# Design review of a nanobody against a Clostridium GH25 family lysozyme

Target lysozyme sequence: MRGIDISMHNGNINFDSVKNAGYDVVIIKATEGVQYVDPFLGQHYNGAKAAGLNIGFYHFMSEKTDPSQQAVDFWNSIKDKQFNVMPCLDIETNSWGRSSNQITDRCLEFLNKFKALSGLSCM

Starting nanobody (VHH) sequence: QVQLQESGGGLVQAGGSLRLSCAASGSISSDSYMGWYRQAPGKQREFVAISYGGNTYYAGSVKGRFTISRDNAKNTVYLQMNSLEPEDTAVYYCNVYEDDENYWGQGTQVTVSA

In silico complex, binder last:
């Protein structure tokens, strides 16, 4: 299966063209940090669903706020939507200079909280 | 804490233009999310435009008619609204997201008459 990840940076997307280009899966940005929902989440979800694509969501991890609260916000943004791809945690920055162990501990906190809320694994 | 002050709303005839301004108090990073949402009576608040990292993004319903711009030195974001239509009638809210904090203005009314 071929997939792409998308967010507001992709803007308006023609999901039939995505499918015709040979992509089967879209991973849609839902949230970032705490209290931020991607402005395009709704239209990306609706468009991908209408095109019959396989749908997943991702959360962009903030270095600053509690991983457990981030997991709550992520689950709340997707729990009422239909998806069939494992939810994803996206970790792209280390501006705070954390060690590998500290980053791992924050990721595990997020993943454990997400599973407690949803009953689903997150990668 | 960031406080947001919108201005520039008002009554305009269809086909007309308005320019909204939103001045932010306090310290705001040059790469924060700054944008505009709107809410018509009885409807949910909807995304209009956002500026992040030197790039701009628009809802499909306003693309080509509205332009968001940002003056980081003044901590101000603008919305130039051209070719206004009655369906653009709404309260327009300024929004800033920075350091995991979500800030909203009080809103400014835009009314577009036929």
């Amino acid at each position: 299966m071929r997939g792409i990840d998308i967010s507001m940076h992709n803007g308006n997307i023609n999901f039939d063209s995505v499918k015709n280009a040979g992509y089967d899966v879209v991973i849609i940005k839902a949230t970032e940090g705490v209290q931020y929902v991607d402005p395009f989440l709704g239209q990306h979800y609706n468009g991908a669903k209408a095109a019959g694509l396989n749908i997943g969501f991702y959360h962009f991890m903030s270095e600053k706020t509690d991983p457990s609260q981030q997991a709550v916000d992520f689950w709340n943004s997707i729990k009422d939507k239909q998806f069939n791809v494992m939810p994803c945690l996206d970790i792209e920055t280390n501006s705070w200079g954390r060690s590998s162990n500290q980053i791992t501990d924050r990721c595990l906190e997020f993943l454990n909280k997400f599973k407690a809320l949803s009953g689903l694994s997150c990668m | 804490q960031v406080q947001l002050q919108e201005s520039g709303g008002g009554l305009v005839q269809a086909g007309g233009s308005l320019r909204l301004s939103c001045a932010a108090s306090g310290s705001i990073s040059s790469d924060s999310y700054m944008g505009w949402y709107r809410q018509a009576p009885g409807k949910q608040r909807e995304f209009v435009a956002i500026s992040y990292g030197g790039n701009t993004y628009y809802a499909g319903s306003v693309k080509g008619r509205f332009t968001i711009s940002r003056d980081n030195a003044k901590n101000t974001v603008y919305l130039q609204m051209n070719s206004l239509e009655p369906e653009d009638t709404a309260v327009y809210y300024c929004n800033v997201y920075e350091d995991d904090e979500n800030y909203w203005g009080q809103g400014t009314q835009v009314t577009v008459s036929a």

The target site comprises helical residues Met8, His9, Phe40 and Gln43, strand residue Lys29, and loop residues Asn12, Glu32 through Tyr36, Pro39, Ser62, Lys64 and Thr65. All structures and binding effects described here are inferred by computation, not measured. Numbering runs sequentially along each chain, without an antibody scheme. Every replacement is in the binder, and each mutant is compared with the parent sequence, the best design up to that point.

1. The p.Tyr97Phe replacement alters a CDR3 residue that rests against target Val34 and Tyr36 and hydrogen-bonds to the backbone of Glu32 and Val34. Compared with the parent sequence, the mutant shows a loss of predicted affinity. Phe97 lies against target Glu32 and Tyr36 without those hydrogen bonds, suggesting that the hydroxyl helps anchor this loop.

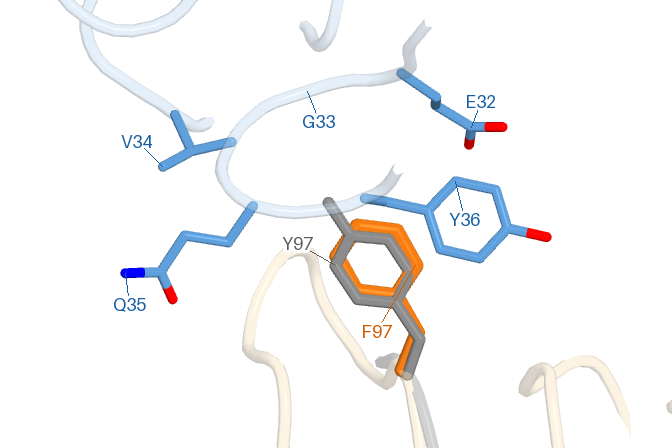
Close-up of p.Tyr97Phe with target Glu32 through Tyr36, showing the old side chain in gray, the new one in orange and target residues in blue. In every panel, a dashed line is a polar contact in that particular model; the discussion ignores those that don't recur across predictions.

2. The p.Tyr97Met/p.Asp99Lys mutant changes the same tyrosine along with CDR3 Asp99, which forms a salt bridge with target Lys64. It is predicted to rank far below the parent sequence. No reliable binding arrangement emerges. Losing the ring or placing a positive charge near Lys64 could each be responsible.

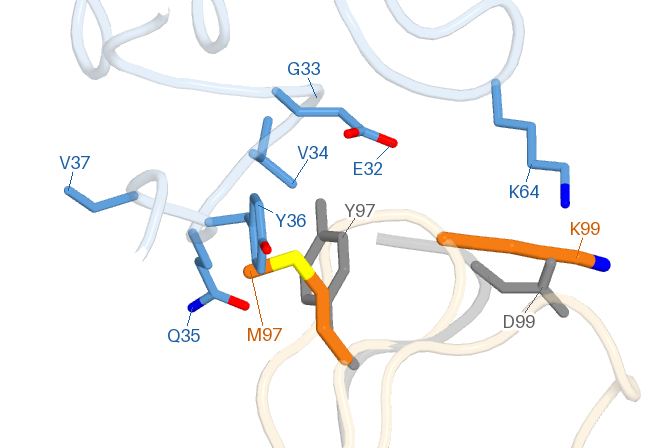
The p.Tyr97Met/p.Asp99Lys mutant laid onto the parent pose, with target Glu32 through Val37 and Lys64.

3. The p.Tyr58Phe replacement removes the hydroxyl from a CDR2 residue that only grazes target Asn12 and Phe40. The change seems to do essentially nothing to predicted binding. Phe58 is equally peripheral, so the hydroxyl probably contributes little.

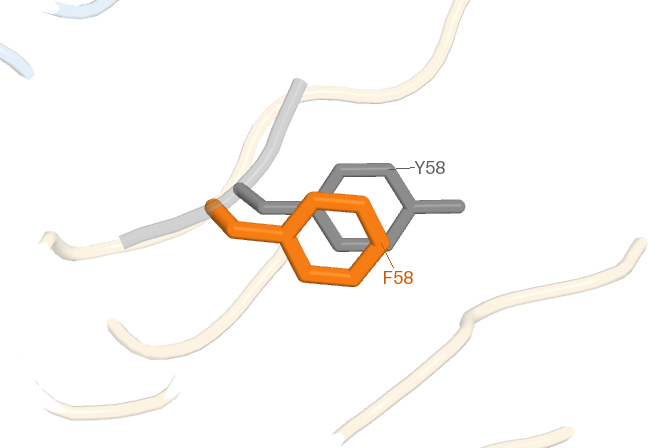
Close-up of p.Tyr58Phe, with no target residue near enough to be drawn.

4. The p.Tyr97Thr replacement puts a short, branched side chain where tyrosine reaches the target's Glu32 to Tyr36 loop. The computed result is a large loss relative to the parent sequence. The complex cannot be modelled with confidence. Threonine retains a hydroxyl but probably lacks the reach and surface of the ring.

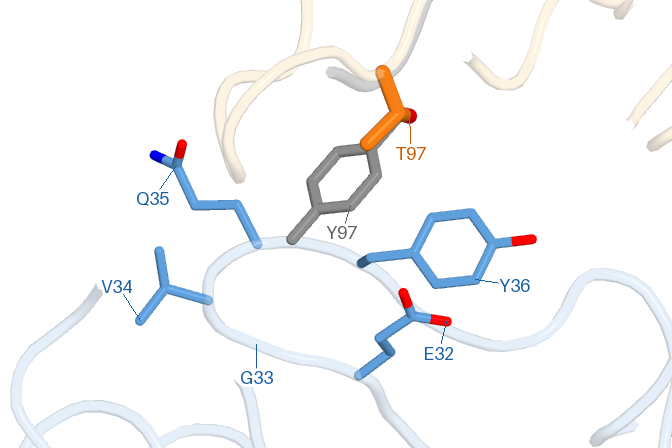
The p.Tyr97Thr mutant laid onto the parent pose, with target Glu32 through Tyr36.

5. The p.Ile50Ala replacement shortens a CDR2 side chain nestled against target Met8 and Pro39. Engagement with the target is predicted to be impaired. Ala50 scarcely reaches Met8. Binder Tyr33 picks up contact with Pro39 but loses its hydrogen bond to Glu32, and binder Asp100 loses its bond to Thr65. Isoleucine likely fills a hydrophobic space that alanine leaves open.

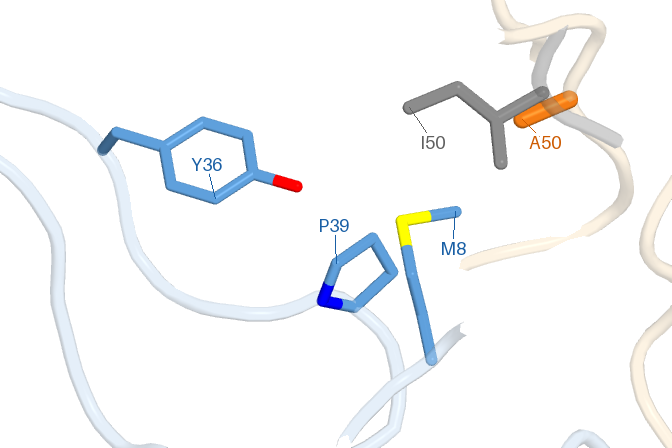
Close-up of p.Ile50Ala with target Met8, Tyr36 and Pro39.

6. The p.Asp100Leu replacement concerns a CDR3 residue that touches target Val34 and Thr65 and hydrogen-bonds to Ser62 and Thr65. It is predicted to be strongly detrimental to binding. The mutant has no dependable placement, plausibly because leucine offers these target hydroxyls no polar partner.

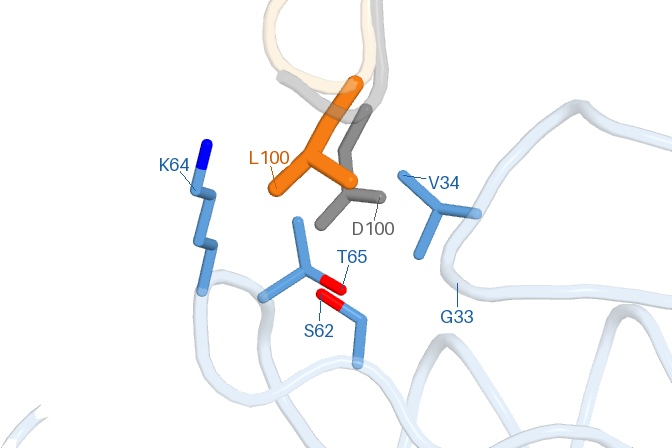
Close-up of p.Asp100Leu with target Gly33, Val34, Ser62, Lys64 and Thr65.

7. The p.Tyr97Met replacement, now alone, exchanges the ring beside target Val34 and Tyr36 for a flexible chain. Compared with the parent sequence, the mutant shows a large loss of predicted affinity. Its position is again uncertain, so hydrophobic bulk alone seems insufficient. This replacement could account for the result of mutant 2 without any effect from Lys99.

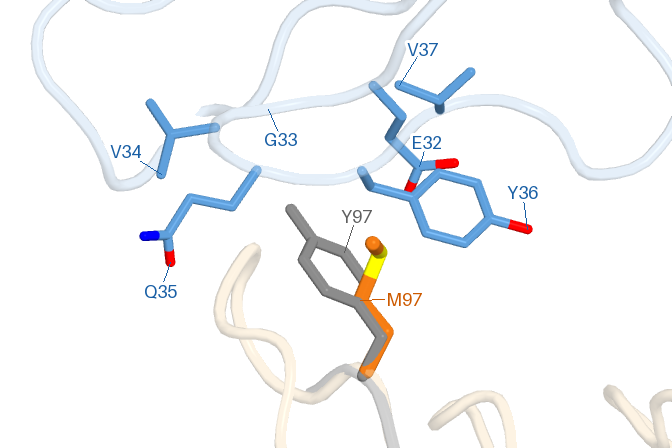
The p.Tyr97Met mutant laid onto the parent pose, with target Glu32 through Val37.

8. The p.Tyr33Arg replacement changes a CDR1 residue that contacts target Met8, Glu32 and Tyr36 and hydrogen-bonds to Glu32. The mutant is predicted to rank alongside the parent sequence, which is retained. Arg33 keeps the Tyr36 contact and forms a salt bridge with Glu32, but leaves Met8 and approaches the positively charged target Lys29. These effects may cancel.

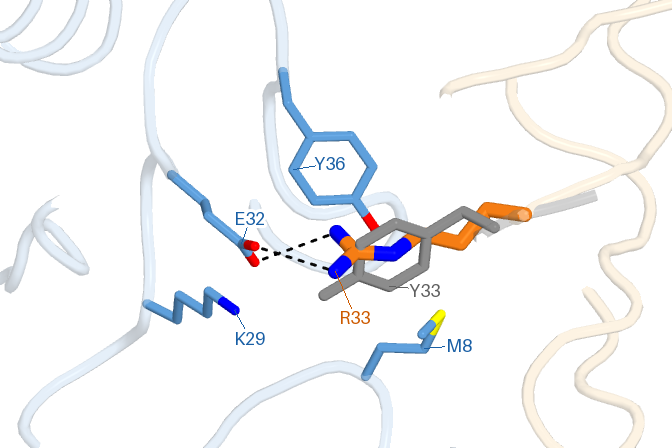
Close-up of p.Tyr33Arg with target Met8, Lys29, Glu32 and Tyr36.

9. The p.Tyr33Leu/p.Tyr97Ser mutant replaces both tyrosines that hydrogen-bond to target Glu32 and flank Tyr36. The change seems to hurt predicted binding severely. No trustworthy complex results. Ser97 would fit the pattern of mutants 4 and 7, but the effect of Leu33 cannot be separated from it.

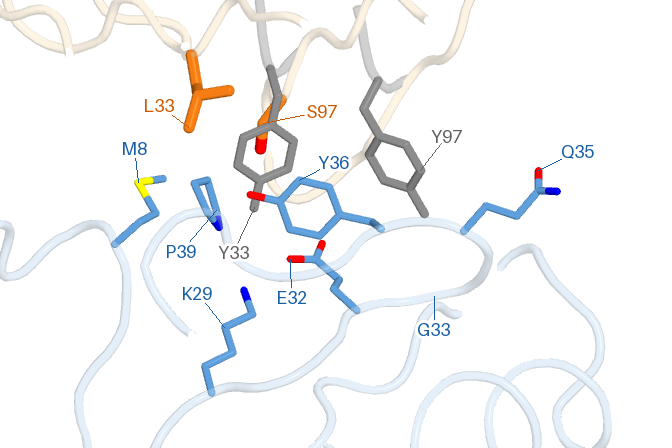
Close-up of p.Tyr33Leu/p.Tyr97Ser with target residues including Met8, Glu32 and Tyr36.

10. The p.Tyr58Asp/p.Asn102Leu mutant changes the CDR2 tyrosine near target Asn12 and Phe40, and a CDR3 asparagine hydrogen-bonded to the backbone of target Gln35. The computed result is a gain in binding, and this becomes the parent sequence. Asp58 hydrogen-bonds through its backbone to Asn12, while Leu102 lies against Gln35 and Tyr36. Binder Tyr97 and Asp100 lose their hydrogen bonds to Val34 and Thr65, respectively. The new contacts may outweigh these losses, though neither replacement can be credited alone.

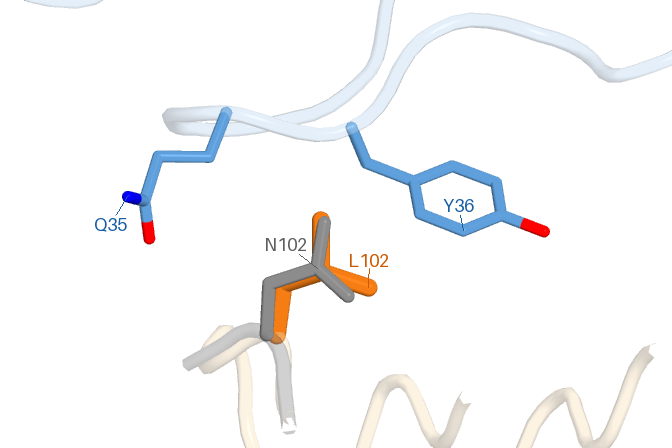
Close-up of p.Asn102Leu with target Gln35 and Tyr36.

11. The p.Ile50Leu/p.Leu102Ile mutant swaps isomers at position 50, against target Met8 and Pro39, and position 102, against Gln35 and Tyr36. Engagement is predicted to be greatly impaired. Leu50 keeps only Met8, Ile102 keeps only Gln35, and binder Tyr33 no longer presses against Glu32. Hydrophobicity is nearly unchanged, so branching probably matters at one or both positions.

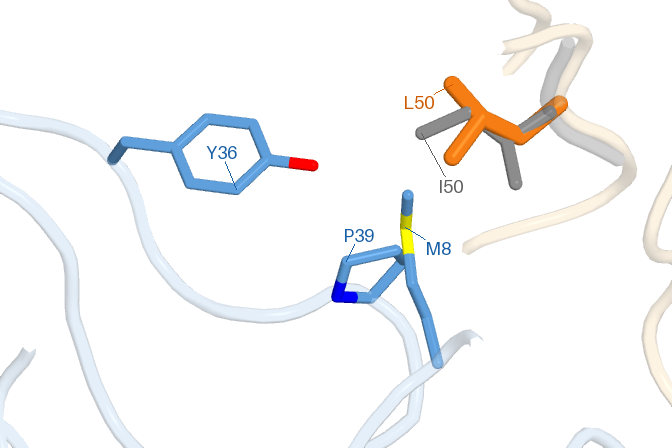
Close-up of p.Ile50Leu with target Met8, Tyr36 and Pro39.

12. The p.Asp99Tyr replacement changes a residue that now holds target Lys64 through a salt bridge and a backbone hydrogen bond. It is predicted to be neutral for binding, and Asp99 stays. Tyr99 keeps only the backbone bond, and binder Leu102 loses contact with Tyr36. Meanwhile, binder Tyr97 regains its bond to Val34, and Asp100 regains its Val34 contact and Thr65 bond, perhaps offsetting the lost salt bridge.

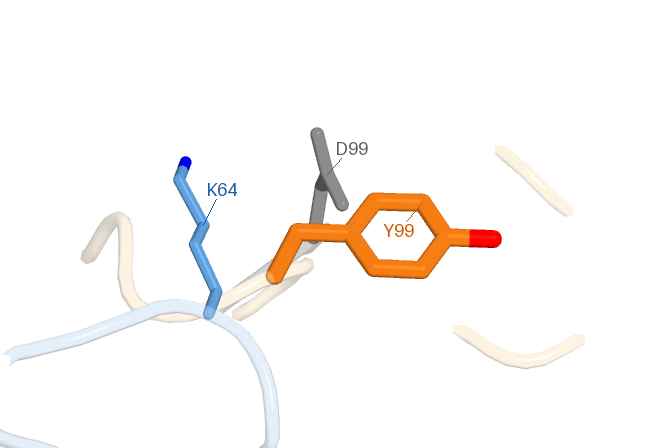
Close-up of p.Asp99Tyr with target Lys64.

13. The p.Tyr97Glu replacement puts an acid where the ring now rests against target Glu32 and Tyr36. Compared with the parent sequence, the mutant shows little change in predicted affinity and is not carried forward. The binder docks differently, with Glu97 against target Met8, so this tie does not show that glutamate can fill the tyrosine's role.

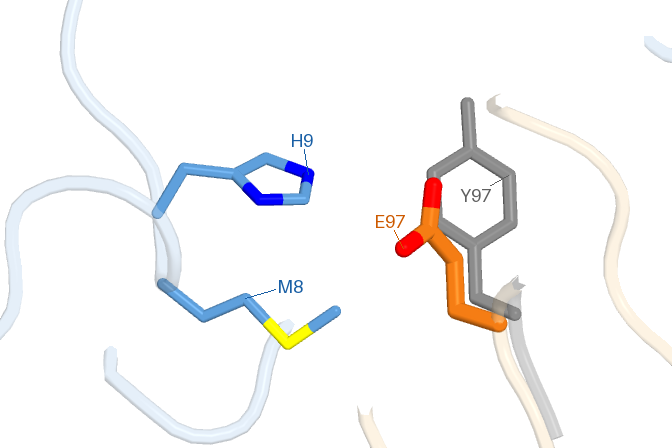
Close-up of p.Tyr97Glu with target Met8 and His9, the parent binder laid onto the new pose.

14. The p.Tyr57Gly replacement removes a CDR2 ring that contacts target Met8, His9 and Phe40. The mutant is predicted to rank above the parent sequence and takes its place. Gly57 merely brushes Phe40, and binder Asp58 loses its bond to Asn12, but binder Tyr52 gains hydrogen bonds to His9 and the Met8 backbone. Extra room or backbone flexibility may let Tyr52 settle more favorably.

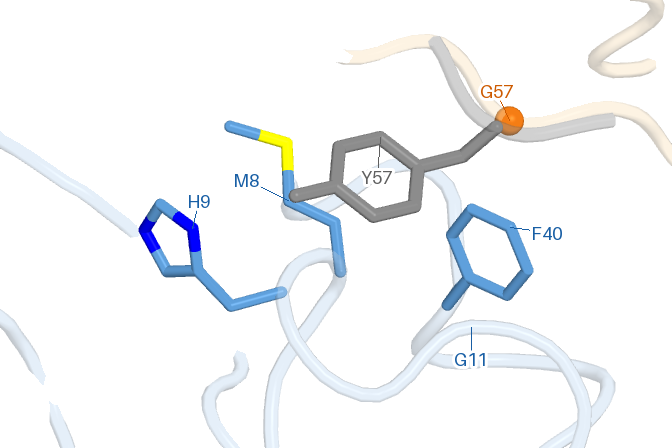
Close-up of p.Tyr57Gly with target Met8, His9, Gly11 and Phe40.

15. The p.Leu102Tyr replacement enlarges the side chain lying against target Gln35 and Tyr36. The change seems to hurt predicted binding badly. No convincing pose is found, possibly because the longer, rigid ring does not fit where leucine does.

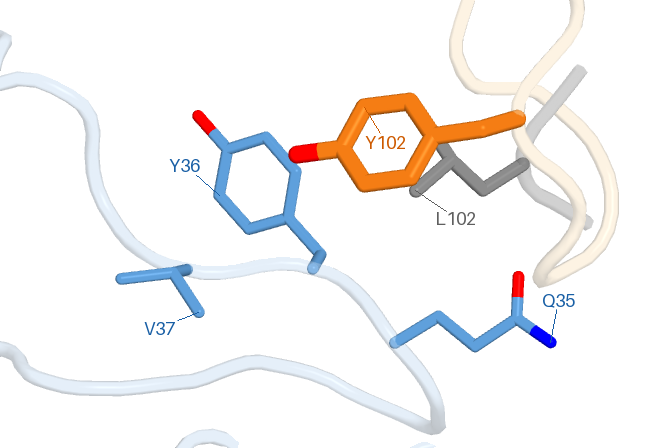
Close-up of p.Leu102Tyr with target Gln35, Tyr36 and Val37.

16. The p.Tyr97Glu replacement is applied to the parent sequence carrying Gly57, where Tyr97 still contacts target Glu32 and Tyr36. The computed result is a large loss in binding. The binder again shifts, bringing Glu97 to target Met8, perhaps because of repulsion from Glu32. These contacts do not explain the contrast with mutant 13, although the shifted pose may depend on Tyr57 or simply fall short of a better parent.

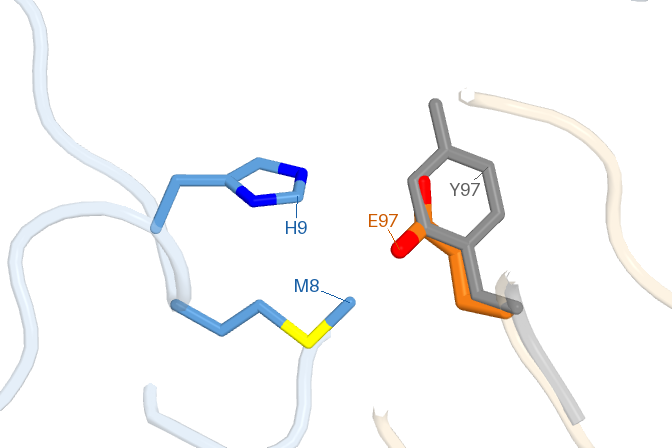
Close-up of p.Tyr97Glu in the Gly57 background with target Met8 and His9, the parent binder laid onto the new pose.

The best design is mutant 14, carrying p.Tyr57Gly/p.Tyr58Asp/p.Asn102Leu. It is predicted to bind far better than the starting nanobody, with a confidently modelled interface.

Final nanobody sequence: QVQLQESGGGLVQAGGSLRLSCAASGSISSDSYMGWYRQAPGKQREFVAISYGGNTGDAGSVKGRFTISRDNAKNTVYLQMNSLEPEDTAVYYCNVYEDDELYWGQGTQVTVSA

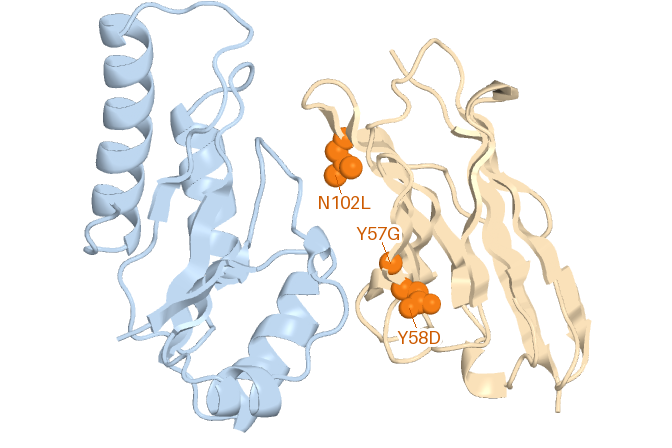
The whole final complex, with the target in pale blue, the binder in pale orange and side chains that differ from the start as orange spheres.

The predictions favor a binder that surrounds target Glu32 and Tyr36 with tyrosines at positions 33 and 97. Arginine is tolerated at 33, whereas no replacement improves on Tyr97, even though its backbone hydrogen bonds are absent from the final model. The hydrophobic patch of target Met8, Pro39 and Phe40 is covered by binder Ile50 and framework Phe47, the latter untested. Binder Tyr52 supplies an aromatic hydrogen-bonding partner for Met8 and His9, with glycine preferred over tyrosine at 57. Leucine suits position 102, against target Gln35 and Tyr36, although it is introduced only together with Asp58.

Near target Ser62 and Lys64, the models favor a polar, acidic CDR3. Binder Asp100 hydrogen-bonds to Ser62 despite lying near the like-charged Glu32, and binder Asp99 and Glu101 form salt bridges with Lys64, though the Asp99 charge appears dispensable. The predictions argue against non-aromatic residues at 97, leucine at 100, alanine at 50, tyrosine at 102, and the paired isomer swap at 50 and 102.